# Side-chain swaps in a nanobody against a GNAT acetyltransferase

The target is a GNAT family acetyltransferase from the Terrabacteria group.

Target sequence: MFLFFNHFDTIAGHPLTLKIIEKNPGDQQAIPFYYYNILLSGSDQPIGKISLRVGHNFHSYYNGNIGYEIDLAHRGHHYAAAACQMLFPLAKAHGMEYLDITCDEDNIASYKTLERLGVELLEICTPPQSYCYWNETIQPHRIYRLKLQ

Starting nanobody, numbered sequentially rather than by an antibody scheme: QVQLVESGGGLVQPGGSLRLSCAASGFNVRFYRLAWFRQAPGKEREGVSWLDWSTGETTYVDSVKDRFTISRHNANNTVYLQMNMLKPEDTAIYYCAAGPLFFDSYKESRYPYWGQGTQVTVSS

Co-folded model of the target and the binder:
């Protein structure tokens, strides 16, 4: 049984605050995840979303442990990288020693964000058909690893 | 086994209405974003509307925003698309799709699960 932490429901910082939307136990193929709104601190209006998937299996390598989107109007301020870093204490609290982070191969803005975090590129590949979210239009992934220790 | 089954398509006059249904089974819908996509003859498939099951948050493309409504029925894991003020340009095969919420994406490539589609034809 996976135990979610309630004391991370709000992760306050500057300039961002993360507020929980969902703590989801996943299913047989997907591992548990936290899903947050990203807010500018002092504002109730979300500017994006970010998730942390806790643990590692065959599928999480291709899913990544972190996914995010910053609303178009708020891009260009390094908010994605900042939001990722705000999740590191939560990942460490679950005993995670590293995070796998993925983006589509041609997503230049996303992998530039990842480089600011000091990640290591492990590979560029198309996930195999045995990947649980494989589909006919799947794109090659850039797979990065960030050590937390 | 994951299944998405669409129903409710048909022939309708311009200005008319149809309600599409998509029954989902074989997966935990709370983990997913449900979507309607459509493909007109000779065109690429395009997104229409999205619903985040767990929160109820909905999103629409501009061309349908005042005319279409996506909704859900929790007890039977069914998502609906109410289509009003239909135009000939809405003629297409409509597909139900599901993709993990944590991809946080509206892109077709992020939706591994698809129904077989239901035909909507708008003509006088």
């Amino acid at each position: 049984m996976f135990l979610f932490f309630n004391h991370f429901d709000t992760i306050a910082g500057h300039p961002l605050t993360l507020k929980i939307i969902e703590k989801n136990p996943g299913d047989q193929q997907a591992i548990p995840f936290y899903y947050y709104n990203i807010l500018l601190s002092g504002s109730d209006q979300p500017i994006g979303k970010i998730s942390l998937r806790v643990g590692h299996n065959f599928h999480s390598y291709y899913n990544g442990n972190i996914g995010y989107e910053i609303d178009l109007a708020h891009r260009g301020h390094h908010y994605a990288a900042a939001a990722c870093q705000m999740l590191f204490p939560l990942a460490k609290a679950h005993g995670m020693e590293y995070l796998d982070i993925t983006c589509d191969e041609d997503n230049i803005a996303s992998y530039k964000t990842l480089e600011r975090l000091g990640v290591e590129l492990l590979e560029i590949c198309t996930p195999p058909q045995s990947y649980c979210y494989w589909n006919e239009t799947i794109q090659p992934h850039r797979i990065y690893r960030l050590k937390l220790q | 086994q994951v299944q998405l089954v669409e129903s409710g398509g048909g022939l309708v006059q311009p200005g008319g209405s149809l309600r599409l249904s998509c029954a989902a089974s074989g997966f935990n819908v709370r983990f997913y974003r449900l979507a309607w996509f459509r493909q007109a003859p000779g065109k690429e498939r395009e997104g229409v509307s999205w619903l985040d099951w767990s929160t109820g948050e909905t999103t629409y493309v501009d061309s349908v925003k005042d005319r279409f409504t996506i909704s859900r029925h929790n007890a039977n894991n069914t998502v609906y698309l109410q289509m009003n003020m239909l135009k000939p340009e809405d003629t297409a095969i409509y597909y139900c799709a599901a993709g993990p919420l944590f991809f946080d994406s509206y892109k077709e490539s992020r939706y591994p699960y698809w129904g077989q589609g239901t035909q909507v034809t708008v003509s006088s």

All structures and binding outcomes here are computed predictions, and none has been measured.

## 1. F31M and P112W

The starting nanobody is our first reference, the design a variant is compared with. Its Phe31, in CDR1, packs against the target's Asn24, Gly26, Ala30 and Phe33, while Pro112, in CDR3, rests on target Tyr133.

Predicted binding strength for the F31M/P112W variant is far lower than for the reference. No reliable pose emerges, so we cannot tell which swap is responsible. Both are dropped.

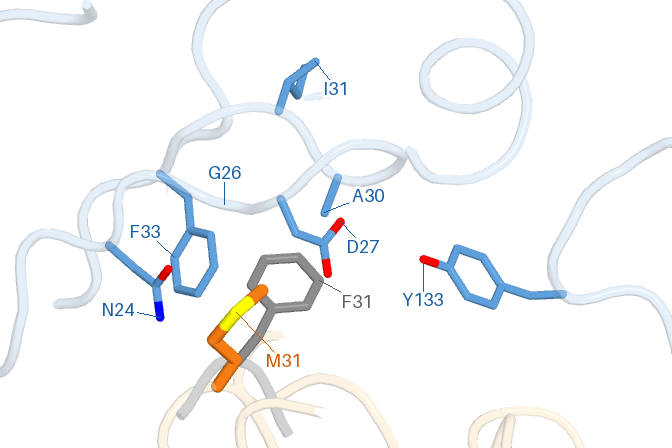
F31M near target Asn24, Gly26, Ala30 and Phe33, with the old side chain gray, the new one orange and target residues blue. Only one of the repeated predictions is pictured each time, with dashes for its possible hydrogen bonds; the text counts only contacts that most of the models share.

## 2. Y32F and Y113Q

Binder Tyr32, in CDR1, only grazes target Asp27 and Tyr133. Binder Tyr113, in CDR3, hydrogen-bonds to target Gln29.

If we introduce Y32F and Y113Q, we see much looser predicted binding, and the reference stands. The model cannot place this variant convincingly. Losing a hydroxyl at 32 or an aromatic ring at 113 could each matter.

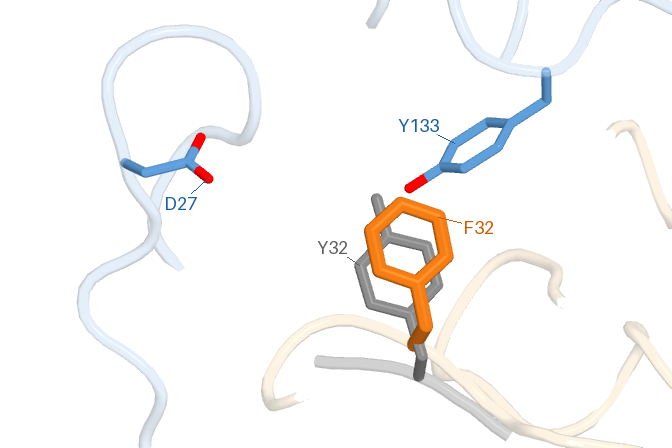
Y32F beside target Asp27 and Tyr133.

## 3. E57S and L101P

Binder Glu57, in CDR2, forms a salt bridge with target Lys49, and Leu101, in CDR3, packs against target Tyr35.

With E57S and L101P, the binder is predicted to hold the target far less firmly, so neither is kept. Again there is no dependable pose. Serine cannot form the salt bridge and proline restricts the backbone, so either is a plausible cause.

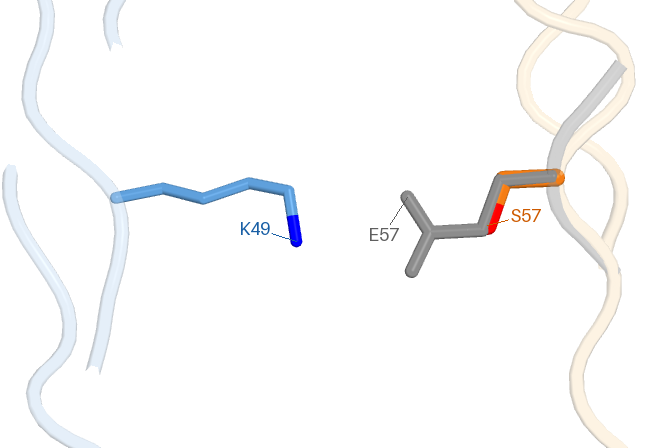
E57S near target Lys49, with the variant laid onto the earlier design's pose.

## 4. D104P

The binder's Asp104, in CDR3, lies against target Tyr35 and hydrogen-bonds to it.

The predicted effect of D104P on binding is strongly positive, and this variant becomes the reference. The proline itself only brushes target Tyr68 and Glu69, but binder Ser105 now hydrogen-bonds to Glu69 and binder Tyr106 packs against it. Removing a negative charge may let the loop settle beside this acidic residue.

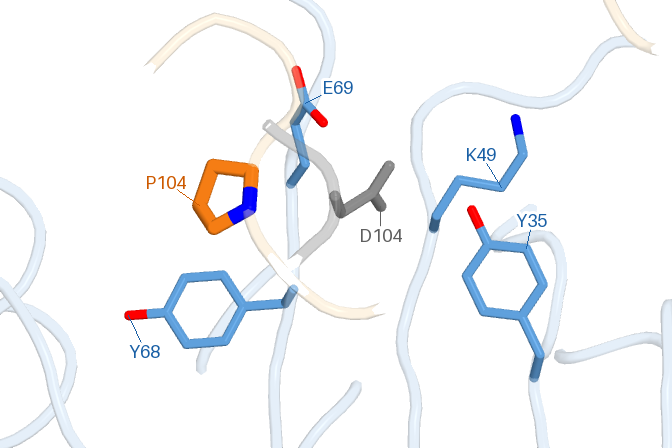
D104P among target Tyr35, Lys49, Tyr68 and Glu69.

## 5. F31V and K107R

Binder Phe31 now lies against target Asn24, Gly26, Asp27 and Ala30. Binder Lys107, in CDR3, forms a salt bridge with the target's Asp104.

Carrying F31V and K107R, the binder is expected to bind better than the reference, and both swaps go forward. Val31 packs against target Phe33, while Arg107 pairs with both Asp104 and Asp106 of the target. Arginine's broad charged group may suit this acidic pair, but we cannot separate its contribution from valine's.

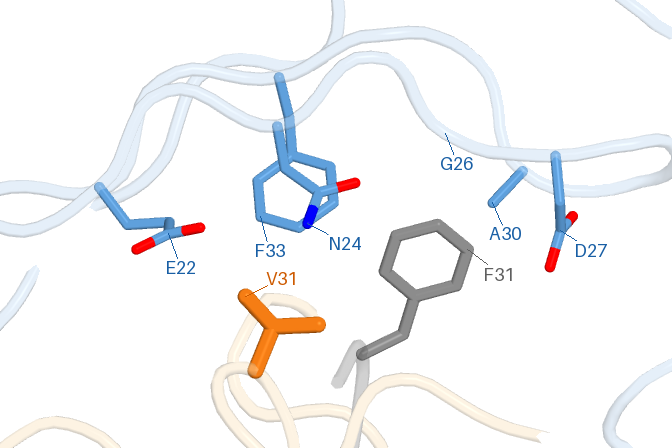
F31V with target Asn24, Gly26, Asp27, Ala30 and Phe33.

## 6. L101N

Binder Leu101 still packs against target Tyr35.

Under L101N, the predicted affinity moves sharply downward, and leucine stays. Asn101 touches the same tyrosine, so the contacts alone do not explain the drop. Perhaps a short polar side chain covers the ring poorly and gains no partner in return.

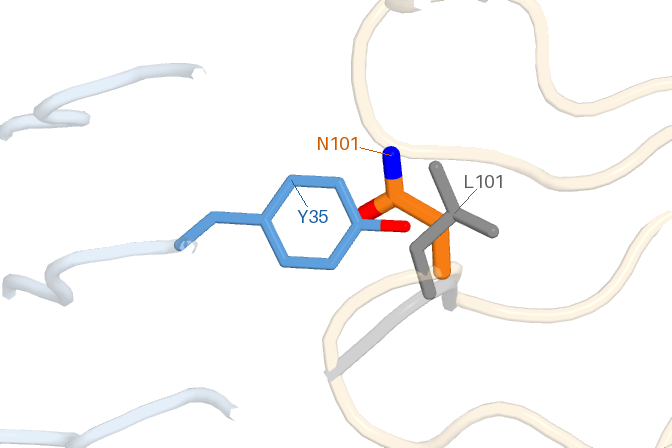
L101N beside target Tyr35.

## 7. P100N and F103G

In CDR3, Pro100 rests on target Tyr133 and Phe103 on target Asn63.

Predicted binding strength for the P100N/F103G variant is lower than for the reference, which we keep. Asn100 retains Tyr133 and adds a hydrogen bond to Asn63, while Gly103 hardly reaches target Glu69. Between them, binder Phe102 leaves target Phe33, Arg53 and Tyr133 for Tyr35. Both swaps add flexibility, which may deprive Phe102 of its support.

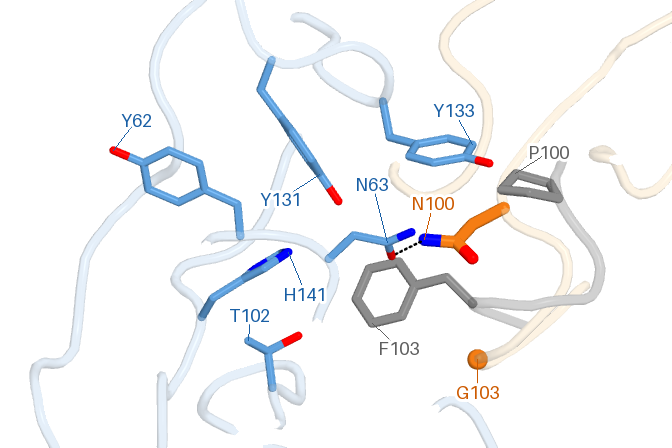
P100N and F103G near target Tyr62, Asn63, Tyr131 and Tyr133.

## 8. V29L and L101K

Binder Val29, in CDR1, has no lasting contact with the target, and Leu101 lies against target Tyr35.

If we introduce V29L and L101K, we see tighter predicted binding, and this variant is the new reference. Leu29 also stays clear of the target. Lys101 packs against target Phe33 and Tyr35 and forms a salt bridge with Glu22, although binder Asp52 now sits near that same acid and Arg107 loses target Asp106. Lysine probably fits because its hydrocarbon stem covers the rings while its tip reaches the charge, but Leu29 may contribute indirectly.

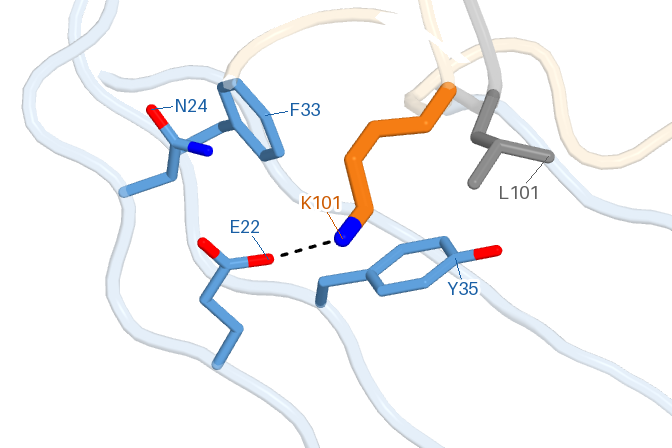
L101K with target Glu22, Asn24, Phe33 and Tyr35.

## 9. K101F

Binder Lys101 links target Glu22 with the rings of Phe33 and Tyr35.

With K101F, the binder is predicted to hold the target much less firmly, so lysine remains. Phe101 touches both rings but cannot form the salt bridge, and binder Arg30 loses its backbone hydrogen bond to target Asn24. This single swap suggests that ring packing cannot replace lysine's charge and flexible reach.

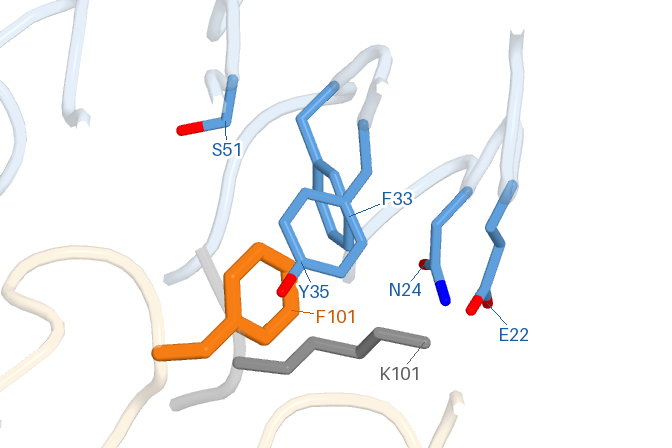
K101F with target Glu22, Phe33 and Tyr35.

## 10. R30D and F102M

Binder Arg30, in CDR1, makes a backbone hydrogen bond with target Asn24. Binder Phe102 nestles among target Ala30, Phe33, Arg53, Asn63 and Tyr133, with backbone hydrogen bonds to Ser51 and Arg53.

The predicted effect of R30D and F102M is negative, and we discard both. The pose shifts: Asp30 keeps the Asn24 bond, but Met102 retains only Asn63. Methionine may fill this pocket less well than a flat ring, though the charge reversal at 30 could also hurt.

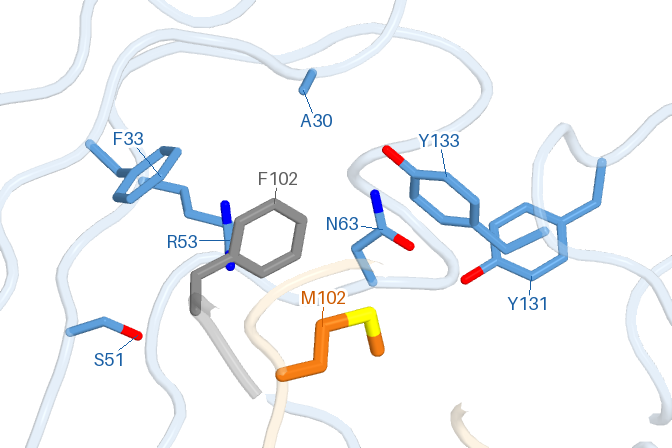
F102M amid target Ala30, Phe33, Arg53, Asn63 and Tyr133.

## 11. V31N and Y111S

Binder Val31 packs against target Gly26 and Asp27, while Tyr111, in CDR3, just skims target Asn135.

Carrying V31N and Y111S, the binder is expected to bind far worse than the reference, and neither swap survives. With no trustworthy pose, we can only speculate that position 31 prefers a nonpolar group or that Tyr111 supports its own loop.

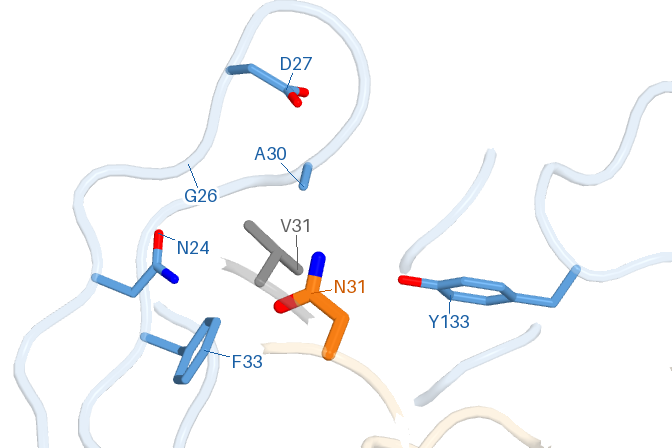
V31N near target Asn24, Gly26 and Asp27.

## 12. Y106D and P112Y

Binder Tyr106, in CDR3, has no stable target contact in this reference, and Pro112 rests on target Tyr133.

Under Y106D and P112Y, the predicted affinity hardly moves, so the reference stays. Binder Asp106 gains a salt bridge with target Arg75, and Tyr112 keeps Tyr133. However, binder Phe102 loses its contacts with Tyr133 and Ser51, so gains and losses may cancel.

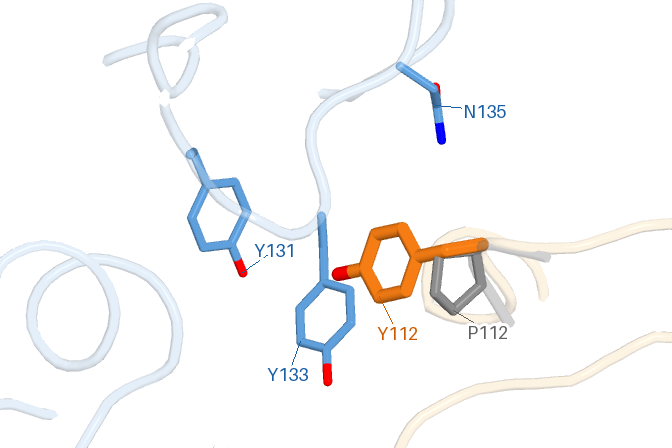
P112Y near target Tyr131, Tyr133 and Asn135.

## 13. Y106E

Here only binder Tyr106, which lacks a steady partner, changes.

Predicted binding strength for the Y106E variant is about level with the reference, and it is not adopted. Glutamate finds no steady partner either, suggesting that this position contributes little.

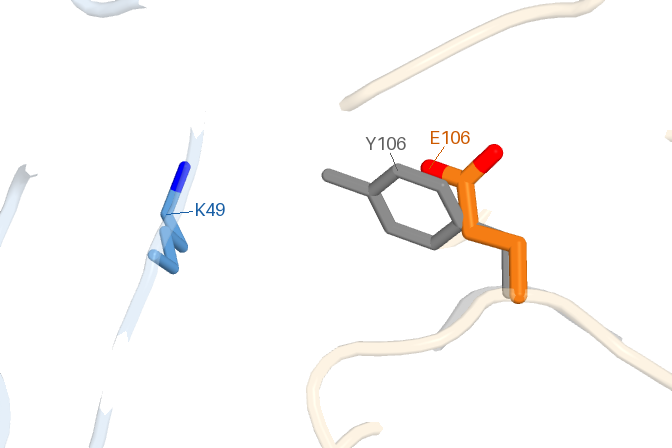
Y106E with target Lys49.

## 14. S105A

Binder Ser105, in CDR3, now touches target Glu69 only lightly.

If we introduce S105A, we see essentially steady predicted binding, and serine stays. Ala105 makes a backbone hydrogen bond with Glu69, so the serine hydroxyl appears dispensable.

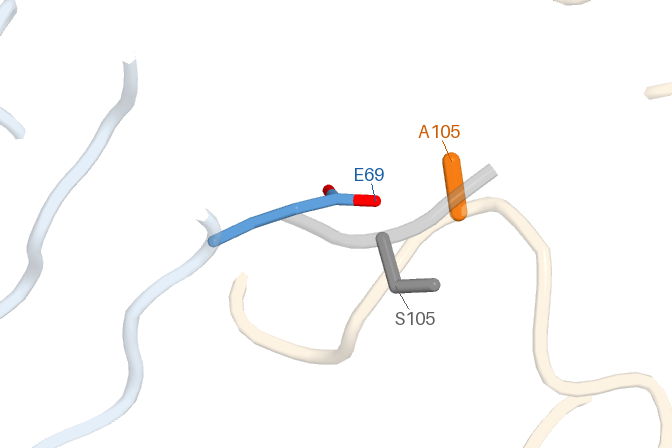
S105A beside target Glu69.

## 15. P104T

Binder Pro104 now packs against target Lys49, Gly67, Tyr68 and Glu69.

With P104T, the binder is predicted to hold the target about as firmly, and proline is retained. Thr104 covers much the same patch and hydrogen-bonds to the Tyr68 backbone. The earlier gain from D104P therefore probably owes more to removing aspartate than to proline's rigidity.

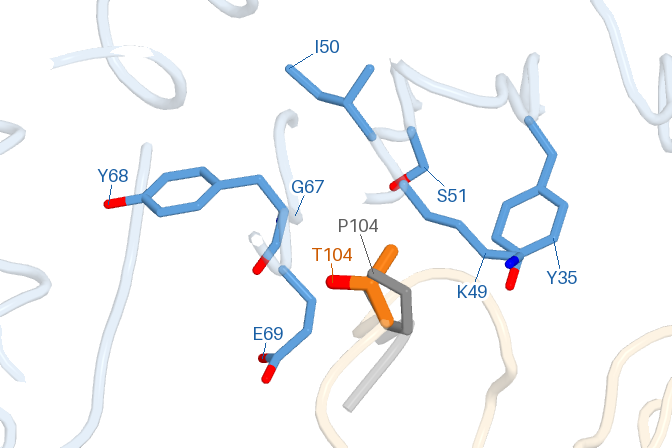
P104T with target Lys49, Ile50, Gly67, Tyr68 and Glu69.

## 16. Y32R and F102H

Binder Tyr32 packs against target Tyr133, and Phe102 fills the pocket lined by target Phe33, Arg53 and Tyr133.

The predicted effect of Y32R and F102H is strongly negative, and both are dropped. No credible pose is found. Each swap puts a more polar group where an aromatic ring packed against the target, so either may be responsible.

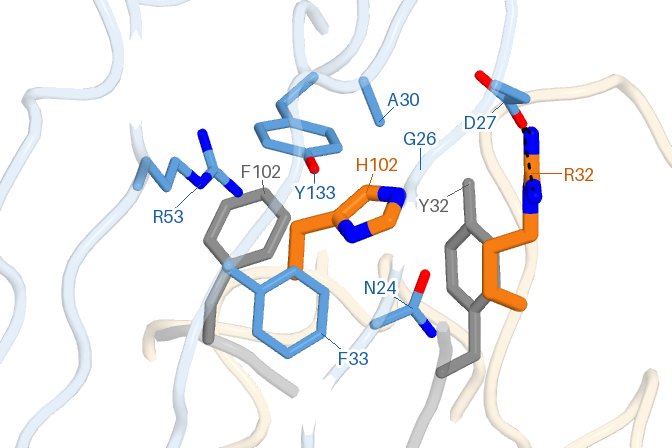
F102H and Y32R near target Phe33, Arg53 and Tyr133.

## What the predictions favor

The best design overall is variant 8, which carries V29L, F31V, L101K, D104P and K107R. It is predicted to bind far better than the start, with a confidently modelled interface.

Final sequence: QVQLVESGGGLVQPGGSLRLSCAASGFNLRVYRLAWFRQAPGKEREGVSWLDWSTGETTYVDSVKDRFTISRHNANNTVYLQMNMLKPEDTAIYYCAAGPKFFPSYRESRYPYWGQGTQVTVSS

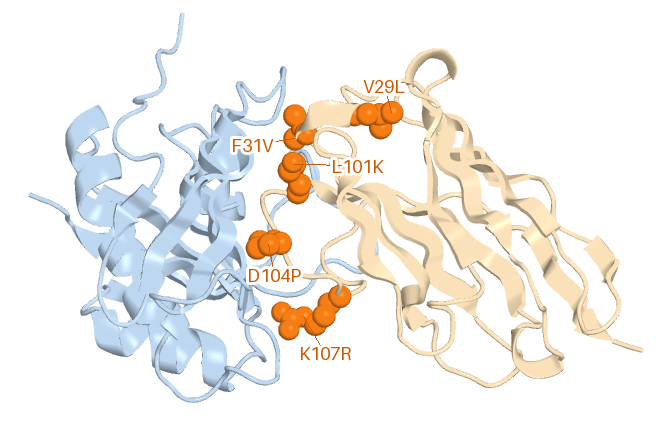
The final complex, with the target pale blue, the binder pale orange and side chains that differ from the start as orange spheres.

CDR3 carries most of the interface. The predictions favor lysine at binder position 101, spanning target Phe33, Tyr35 and Glu22, and a compact, uncharged residue at 104, either proline or threonine. They also appear to favor Phe102 in its pocket, flanked by Pro100 and Phe103, although these were changed only in paired swaps.

The same caution applies to keeping Val31 against the target's Gly26 and Asp27, Tyr32 and Tyr113 against Tyr133, and Glu57 opposite Lys49. Arg107 ends up near the like-charged target Arg75, so its value is uncertain. Binder positions 105 and 106 tolerate the swaps tried.

The clearest things to avoid are aspartate at 104 and asparagine or phenylalanine at 101. More tentatively, avoid swaps that pull Phe102 out of its pocket, since new polar contacts elsewhere bring no predicted net gain when its packing is lost.